Side-chain replacements in a nanobody against an HTH merR-type domain-containing protein

The target is an HTH merR-type domain-containing protein from Alphaproteobacteria.

Target sequence: MARSRHVYTLKEVAALIGENLELIEEVTANSDNIIDGEMIHVSDGSEYGTRALTQDGVECLQDLLADIRTWDGGIRAFLVGEQCDPGMIERVMADEKKR

Starting nanobody: EVQLVESGGGLVQPGGSLTLSCAASGFTFSSYIMAWYRQAPGKKRELVAGVSTDGNPMYMDSVKGRFTISRDNAKNSVYLQMNSLRAEDTAVYYCAAIEEEDEYSFYHYWGQGTLVTVSS

In silico complex, binder last:
Amino acid sequence: MARSRHVYTLKEVAALIGENLELIEEVTANSDNIIDGEMIHVSDGSEYGTRALTQDGVECLQDLLADIRTWDGGIRAFLVGEQCDPGMIERVMADEKKR
Amino acid sequence: EVQLVESGGGLVQPGGSLTLSCAASGFTFSSYIMAWYRQAPGKKRELVAGVSTDGNPMYMDSVKGRFTISRDNAKNSVYLQMNSLRAEDTAVYYCAAIEEEDEYSFYHYWGQGTLVTVSS
Repeated sequence: MARSRHVYTLKEVAALIGENLELIEEVTANSDNIIDGEMIHVSDGSEYGTRALTQDGVECLQDLLADIRTWDGGIRAFLVGEQCDPGMIERVMADEKKR
Repeated sequence: EVQLVESGGGLVQPGGSLTLSCAASGFTFSSYIMAWYRQAPGKKRELVAGVSTDGNPMYMDSVKGRFTISRDNAKNSVYLQMNSLRAEDTAVYYCAAIEEEDEYSFYHYWGQGTLVTVSS
């Protein structure tokens, strides 16, 4: 059986795994957070392009988010530590509260 | 009102096949990402496969090559073809519709679930 390695935009990933898109964007902004070769920058004609994950990258992301949630201060402390915009942090935490 | 009704679950031997169906109503079906999730006893619900509004599928590693998700927008239905079933595929399978109208936020609507048991 031939297997193709599909890639999925961060928006598709956020929708399917039930995560906030801004959180996903922050976590994946540092390529060290995703296993080597599992995140792809797709040039789509826009100035910044689009990031995408392989299936293995999605699973890595899910594991990492679960781990961050066990840290002192959880998602909020992670975002503060990454020096994220306070407005963005509050938007992410509003979604996190719905979990 | 959003309704998702799963069907097709049952008892099957290892190596066997089943097709799950999910009939949807109460929303503009073509505008929603559709997905199958499953929950085995004592475990958290997990994504199995999803299909975008454009028909682009996503599969978790545990089912790649064995499961095929598809959607039929004319029939407001999503399907999961499950082949080469294994004991670890035993779970309640849930259909979900995901509203993607908000750039950063998503809502999940769930069906009642259909049980798949894979046993010798």

Every effect described here rests on a computed assessment of a predicted interface, so neither structures nor outcomes are measured.

The first variant, Ile33Thr + Glu100Asp + Phe106Leu, is a far poorer predicted binder than the start. Originally, Ile33 in CDR1 rests against target Leu16, while in CDR3 Phe106 covers target Lys11, Ala14 and Ala15, and Glu100 just reaches that lysine. The variant cannot be placed reliably on the target. Smaller side chains at 33 and 106 may leave this helical surface poorly covered, but no single replacement can be blamed.

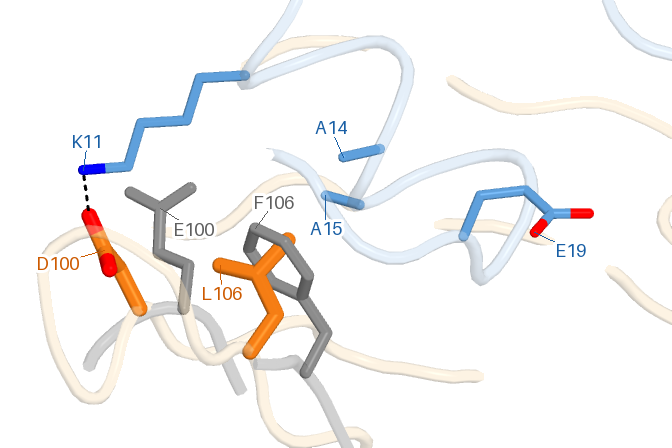
Phe106Leu and Glu100Asp near target Lys11, Ala14, Ala15 and Glu19, with old side chains gray, new ones orange and target residues blue. Throughout, dashed lines are the polar contacts of just the one model drawn; the description keeps to bonds found in a majority of the models.

Met58Ser + Tyr104Gln is predicted to weaken binding greatly. In the starting design, Met58 in CDR2 lies against target Tyr8 and Leu16, and Tyr104 in CDR3 against target Leu21 and Glu22. Both replacements trade nonpolar surface for a smaller, polar group, which probably costs packing, although the variant's position is too uncertain to read new contacts.

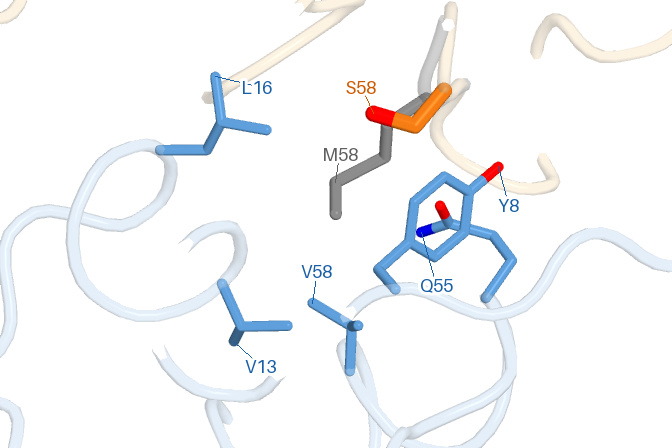
Met58Ser, overlaid on the earlier design's pose, with target Tyr8, Val13, Leu16, Gln55 and Val58.

With Asn56Ile + Ser105Thr, predicted affinity is higher, and this becomes the working design. Asn56 in CDR2 only skims target His6, Val7, Tyr8 and Glu12, whereas isoleucine settles against His6. In CDR3, Thr105 makes real contact with target Asp95, which serine hardly reaches. Extra carbon seems to firm up two marginal contacts, though either could account for the gain.

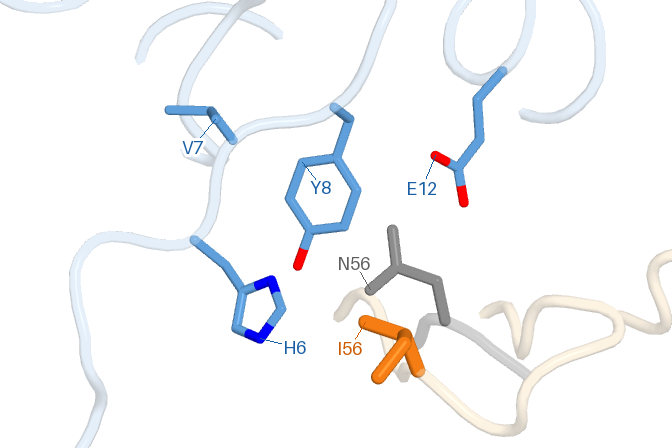
Asn56Ile beside target His6, Val7, Tyr8 and Glu12.

Asp102Asn is favored by the calculation and is carried forward. This CDR3 position has no persistent contact with the target before or after, so direct contacts do not explain the result. One possibility is that removing a negative charge helps an acidic loop approach a site with several acidic residues of its own.

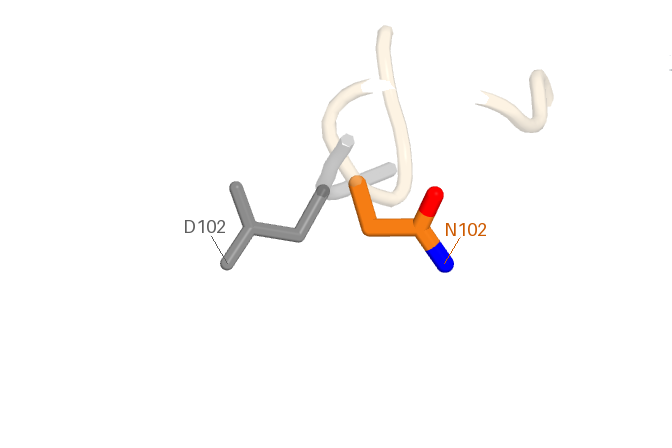
Asp102Asn, with no target residue close enough to be drawn.

Met58Leu + Tyr59Ile leaves predicted affinity about the same and is not kept. Leu58 retains methionine's contacts with target Tyr8 and Leu16 but loses target Val58. Its CDR2 neighbor at 59 only grazes target Gln55, whether tyrosine or isoleucine. Binder Lys64 also loses a hydrogen bond to that glutamine, with no evident net cost.

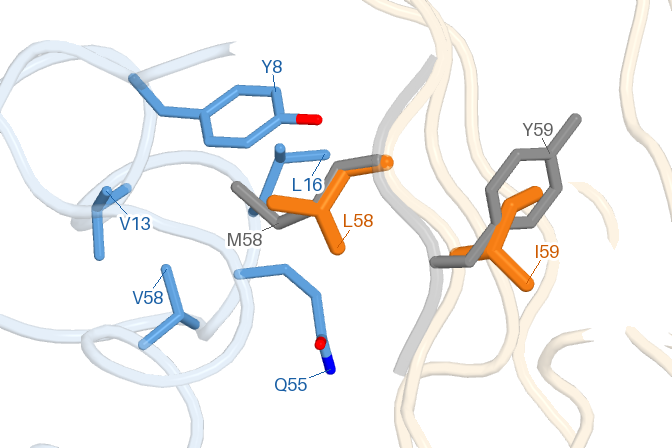
Met58Leu and Tyr59Ile with target Tyr8, Val13, Leu16, Gln55 and Val58.

The calculation strongly disfavors Ser52Thr + Met58Leu + Glu100Ser. Thr52 in CDR2 makes fuller contact with target Glu12, Leu58 adds target Gln55, and binder Ile56 picks up target Tyr8. Against that, the salt bridge that Glu100 forms with target Lys11 in the working design disappears. Binder Leu47 and Ile98 both leave target Leu16, and binder Lys64 loses its hydrogen bond. These losses apparently outweigh the added packing.

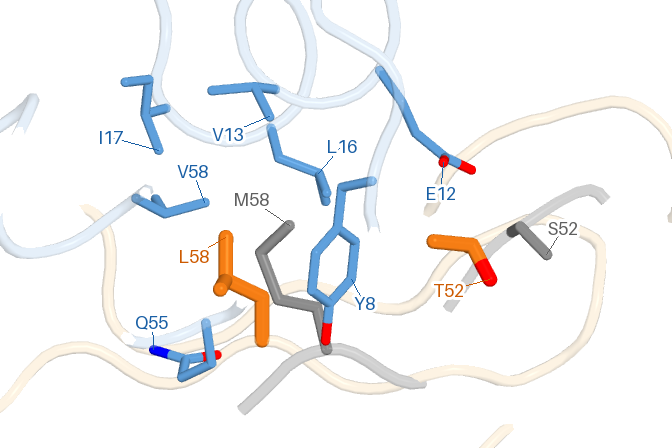
Met58Leu and Ser52Thr among target Tyr8, Glu12, Val13, Leu16, Ile17, Gln55 and Val58.

Met58Leu alone gives much lower predicted affinity. Again the contact with target Val58 goes, along with the hydrogen bond from binder Lys64 to target Gln55. Branched leucine may fit less easily than flexible methionine. However, the same losses are tolerated alongside Tyr59Ile, so Ile59 appears to compensate in a way the contacts do not reveal.

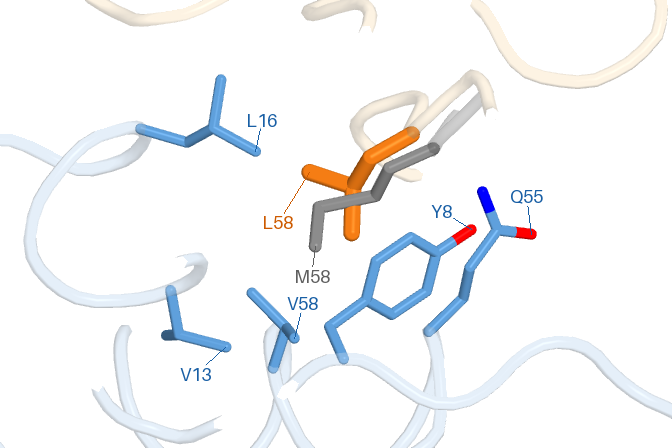
Met58Leu facing target Tyr8, Val13, Leu16, Gln55 and Val58.

Ser52Thr + Glu100Ser is a poorer predicted binder than the working design. Here Thr52, like serine, merely brushes target Glu12. The clearer change is at binder position 100, where a short, neutral serine cannot maintain the salt bridge to target Lys11.

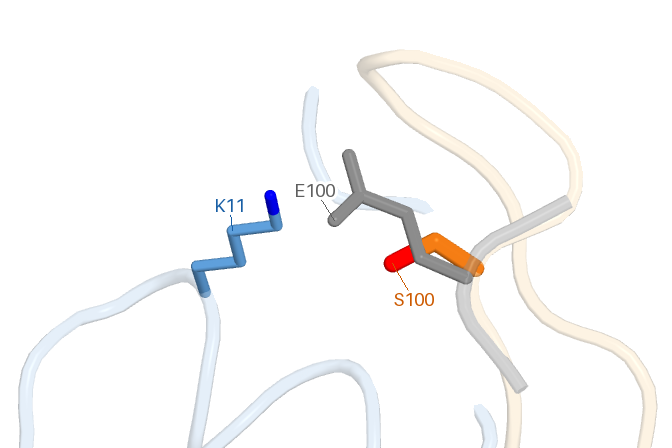
Glu100Ser in the double variant, with target Lys11.

By itself, Glu100Ser is predicted to weaken binding. The salt bridge to target Lys11 again gives way to a glancing contact. Serine at 100 is thus enough to produce a setback like the previous one, which suggests that the charge pair is worth having.

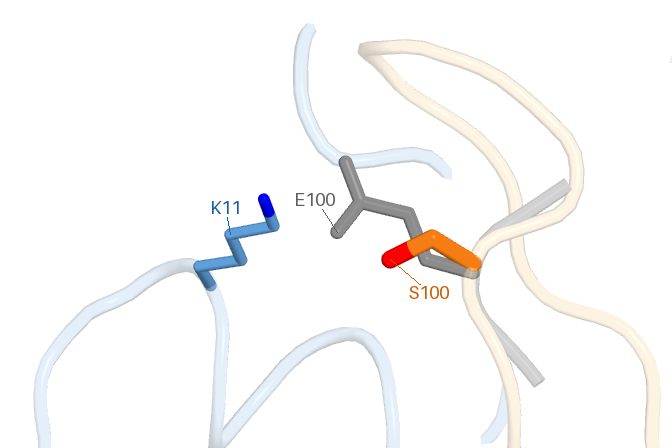
The single replacement Glu100Ser next to target Lys11.

Ser52Thr + Met58Leu + Tyr59Ile is predicted to strengthen binding, and all three replacements join the working design. Leu58 lies against target Tyr8 and Gln55, giving up methionine's contacts with target Leu16 and Val58. Binder Ile33 gains target Glu12, while binder Lys64 loses its hydrogen bond. Thr52 only skims target Tyr8 and Glu12, and Ile59 remains marginal at target Gln55. Yet Thr52 is all that separates this variant from the neutral Met58Leu + Tyr59Ile, so it helps in this setting, perhaps by adjusting how nearby side chains sit.

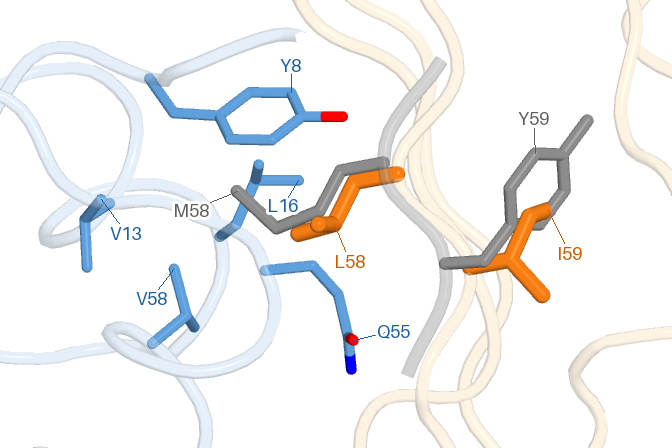
Met58Leu and Tyr59Ile in the triple variant, with target Tyr8, Val13, Leu16, Gln55 and Val58.

Predicted affinity is far lower with Ile98Val + Thr105His. His105 keeps threonine's contact with target Asp95 and even adds a hydrogen bond. The shorter Val98 in CDR3, however, holds target Ala15 but loses Leu16. Binder Leu47 also moves from target Leu16 to Ile17, although binder Leu58 now reaches Leu16. Disturbed packing around that target leucine is a plausible cause, but the histidine could contribute.

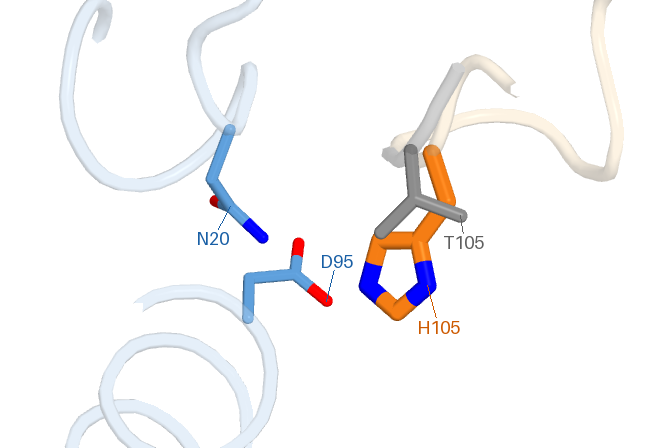
Thr105His alongside target Asn20 and Asp95.

Ile56Tyr makes essentially no difference to predicted binding, so isoleucine stays. Both side chains lean on target His6. This position seems to accept either an aliphatic or an aromatic surface, with nothing gained from the extra bulk.

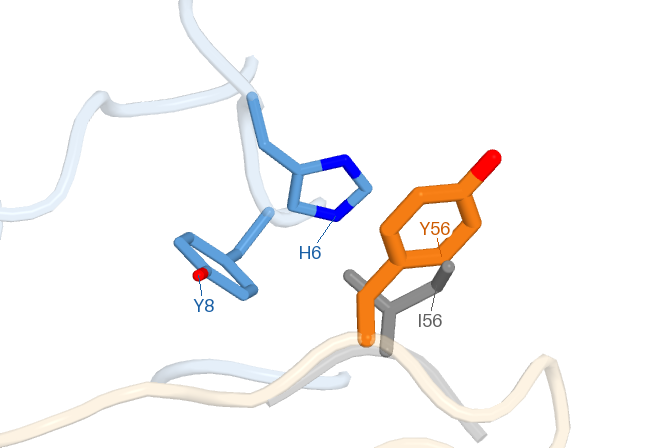
Ile56Tyr beside target His6 and Tyr8.

Tyr104Asp produces a much poorer predicted binder. Tyr104 lies across target Leu21 and Glu22 and forms a main-chain hydrogen bond with the backbone of Leu21. Aspartate keeps no stable contact, and binder Glu100 also loses its packing against target Lys11. A small carboxylate cannot cover a leucine as a ring does, and it may be repelled by target Glu22.

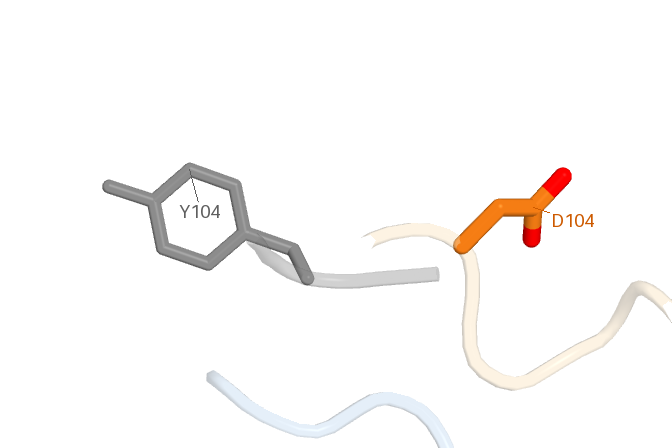
Tyr104Asp, with the earlier binder overlaid on the new pose and no target residue near enough to draw.

Leu58Trp + Thr105Lys is heavily disfavored by the calculation. In the working design, Leu58 meets target Tyr8 and Gln55, and Thr105 meets target Asp95. No dependable arrangement emerges for the variant. Tryptophan may be too bulky here, and any attraction between lysine and the target aspartate fails to rescue the pair.

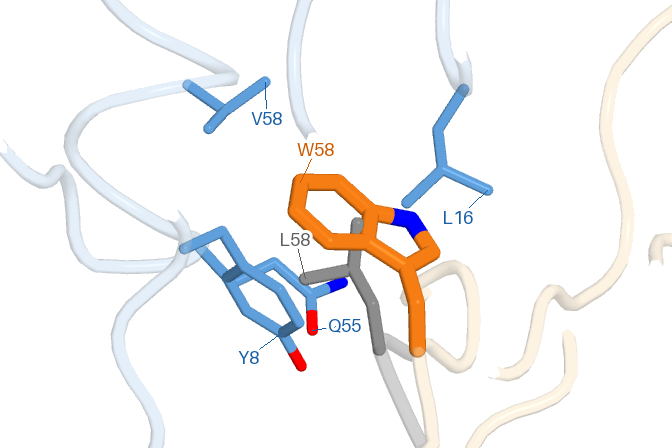
Leu58Trp with target Tyr8, Leu16, Gln55 and Val58.

For Ile33Val + Ile59Leu, predicted affinity is sharply lower. Val33 keeps target Leu16 but no longer reaches Glu12. Binder Leu47 and Ile98 come away from target Leu16, and binder Glu100 loses packing on target Lys11. Leu59 gains a backbone hydrogen bond to target Gln55, and binder Leu58 gains target Leu16, apparently too little in return. Even conservative replacements can rearrange contacts well beyond their own positions.

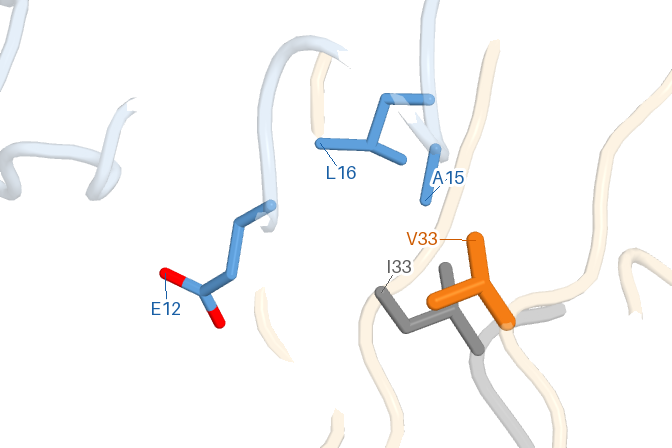
Ile33Val near target Glu12, Ala15 and Leu16.

Ile33Trp + Gly50Ala + Glu101Tyr is predicted to weaken binding severely. Trp33 still contacts target Glu12 and Leu16, while positions 50 in CDR2 and 101 in CDR3 stay at the fringes of target Leu16 and Lys98, respectively. The whole nanobody shifts, though, perhaps to accommodate the added bulk. Binder Ile56 leaves target His6, and binder Pro57 and Leu58 lose their hold on target Tyr8. New framework contacts do not make up for it: Lys44 forms a salt bridge to target Asp63, Met60 meets target Tyr8, and the Asp61 backbone hydrogen-bonds to target Gln55.

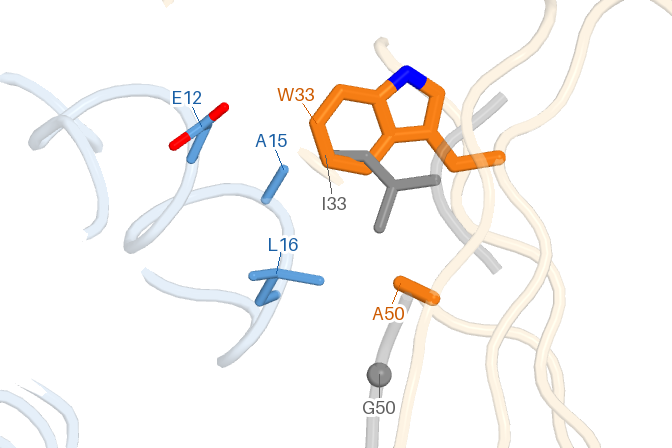
Ile33Trp and Gly50Ala with target Glu12, Ala15 and Leu16.

Ile59Leu + Glu100His + Glu103Asp is a far poorer predicted binder. Beforehand, Ile59 only grazes target Gln55, and Glu103 in CDR3 only grazes target Lys11 and Leu21, whereas Glu100 both lies against and charge-pairs with that lysine. Losing this pair is a reasonable suspect given Glu100Ser, but the modelled complex is too uncertain to confirm it.

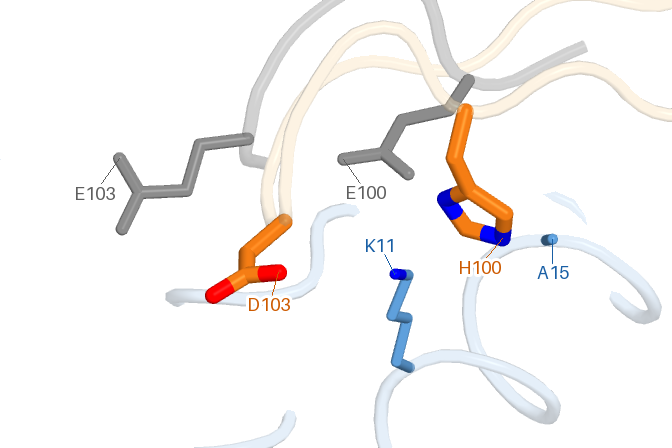
Glu100His and Glu103Asp near target Lys11 and Ala15.

The best design overall carries Ser52Thr + Asn56Ile + Met58Leu + Tyr59Ile + Asp102Asn + Ser105Thr. Its predicted affinity is far higher than that of the start, and its interface is modelled with moderate confidence.

Final sequence: EVQLVESGGGLVQPGGSLTLSCAASGFTFSSYIMAWYRQAPGKKRELVAGVTTDGIPLIMDSVKGRFTISRDNAKNSVYLQMNSLRAEDTAVYYCAAIEEENEYTFYHYWGQGTLVTVSS

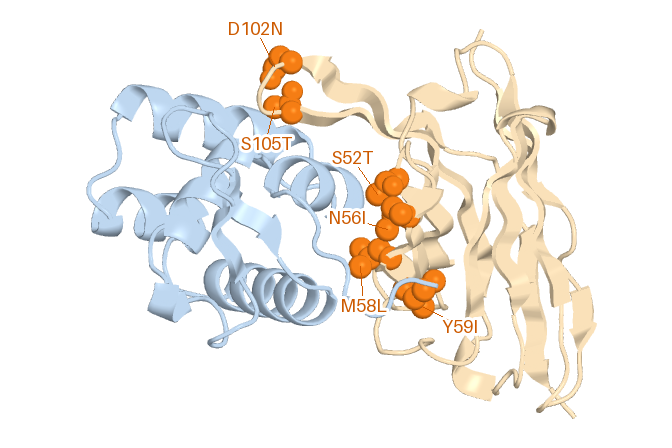
The final complex, with the target pale blue, the binder pale orange and side chains that differ from the start as orange spheres.

The predictions favor a binder that surrounds target Ala15 and Leu16 with well-fitted hydrophobic side chains, here Ile33, Leu47, Ile98 and Phe106. Binder Tyr37 and His108 add hydrogen bonds to the target backbone there. In CDR3, the calculation prefers glutamate at 100 for target Lys11, tyrosine at 104 for target Leu21 and Glu22, and neutral asparagine over aspartate at 102. Thr105 supplies contact with target Asp95, while framework Met60 and Asp61 rest on target Glu59.

In CDR2, the favored arrangement has isoleucine or tyrosine at 56 against target His6, the Pro57 backbone bonded to target Tyr8, and a medium-sized hydrophobic residue at 58. Leucine there is favored only together with Thr52 and Ile59, so the three are best treated as a set.

The predictions argue against removing the binder's charge at 100 or putting aspartate at 104. They also disfavor combinations that shrink 33, 58, 98 or 106, or place tryptophan at 33 or 58, although those replacements are never isolated. Variants that gain a hydrogen bond while disturbing the packing around target Leu16 or Tyr8 all fare poorly in the calculation, so preserving that packing appears to matter more.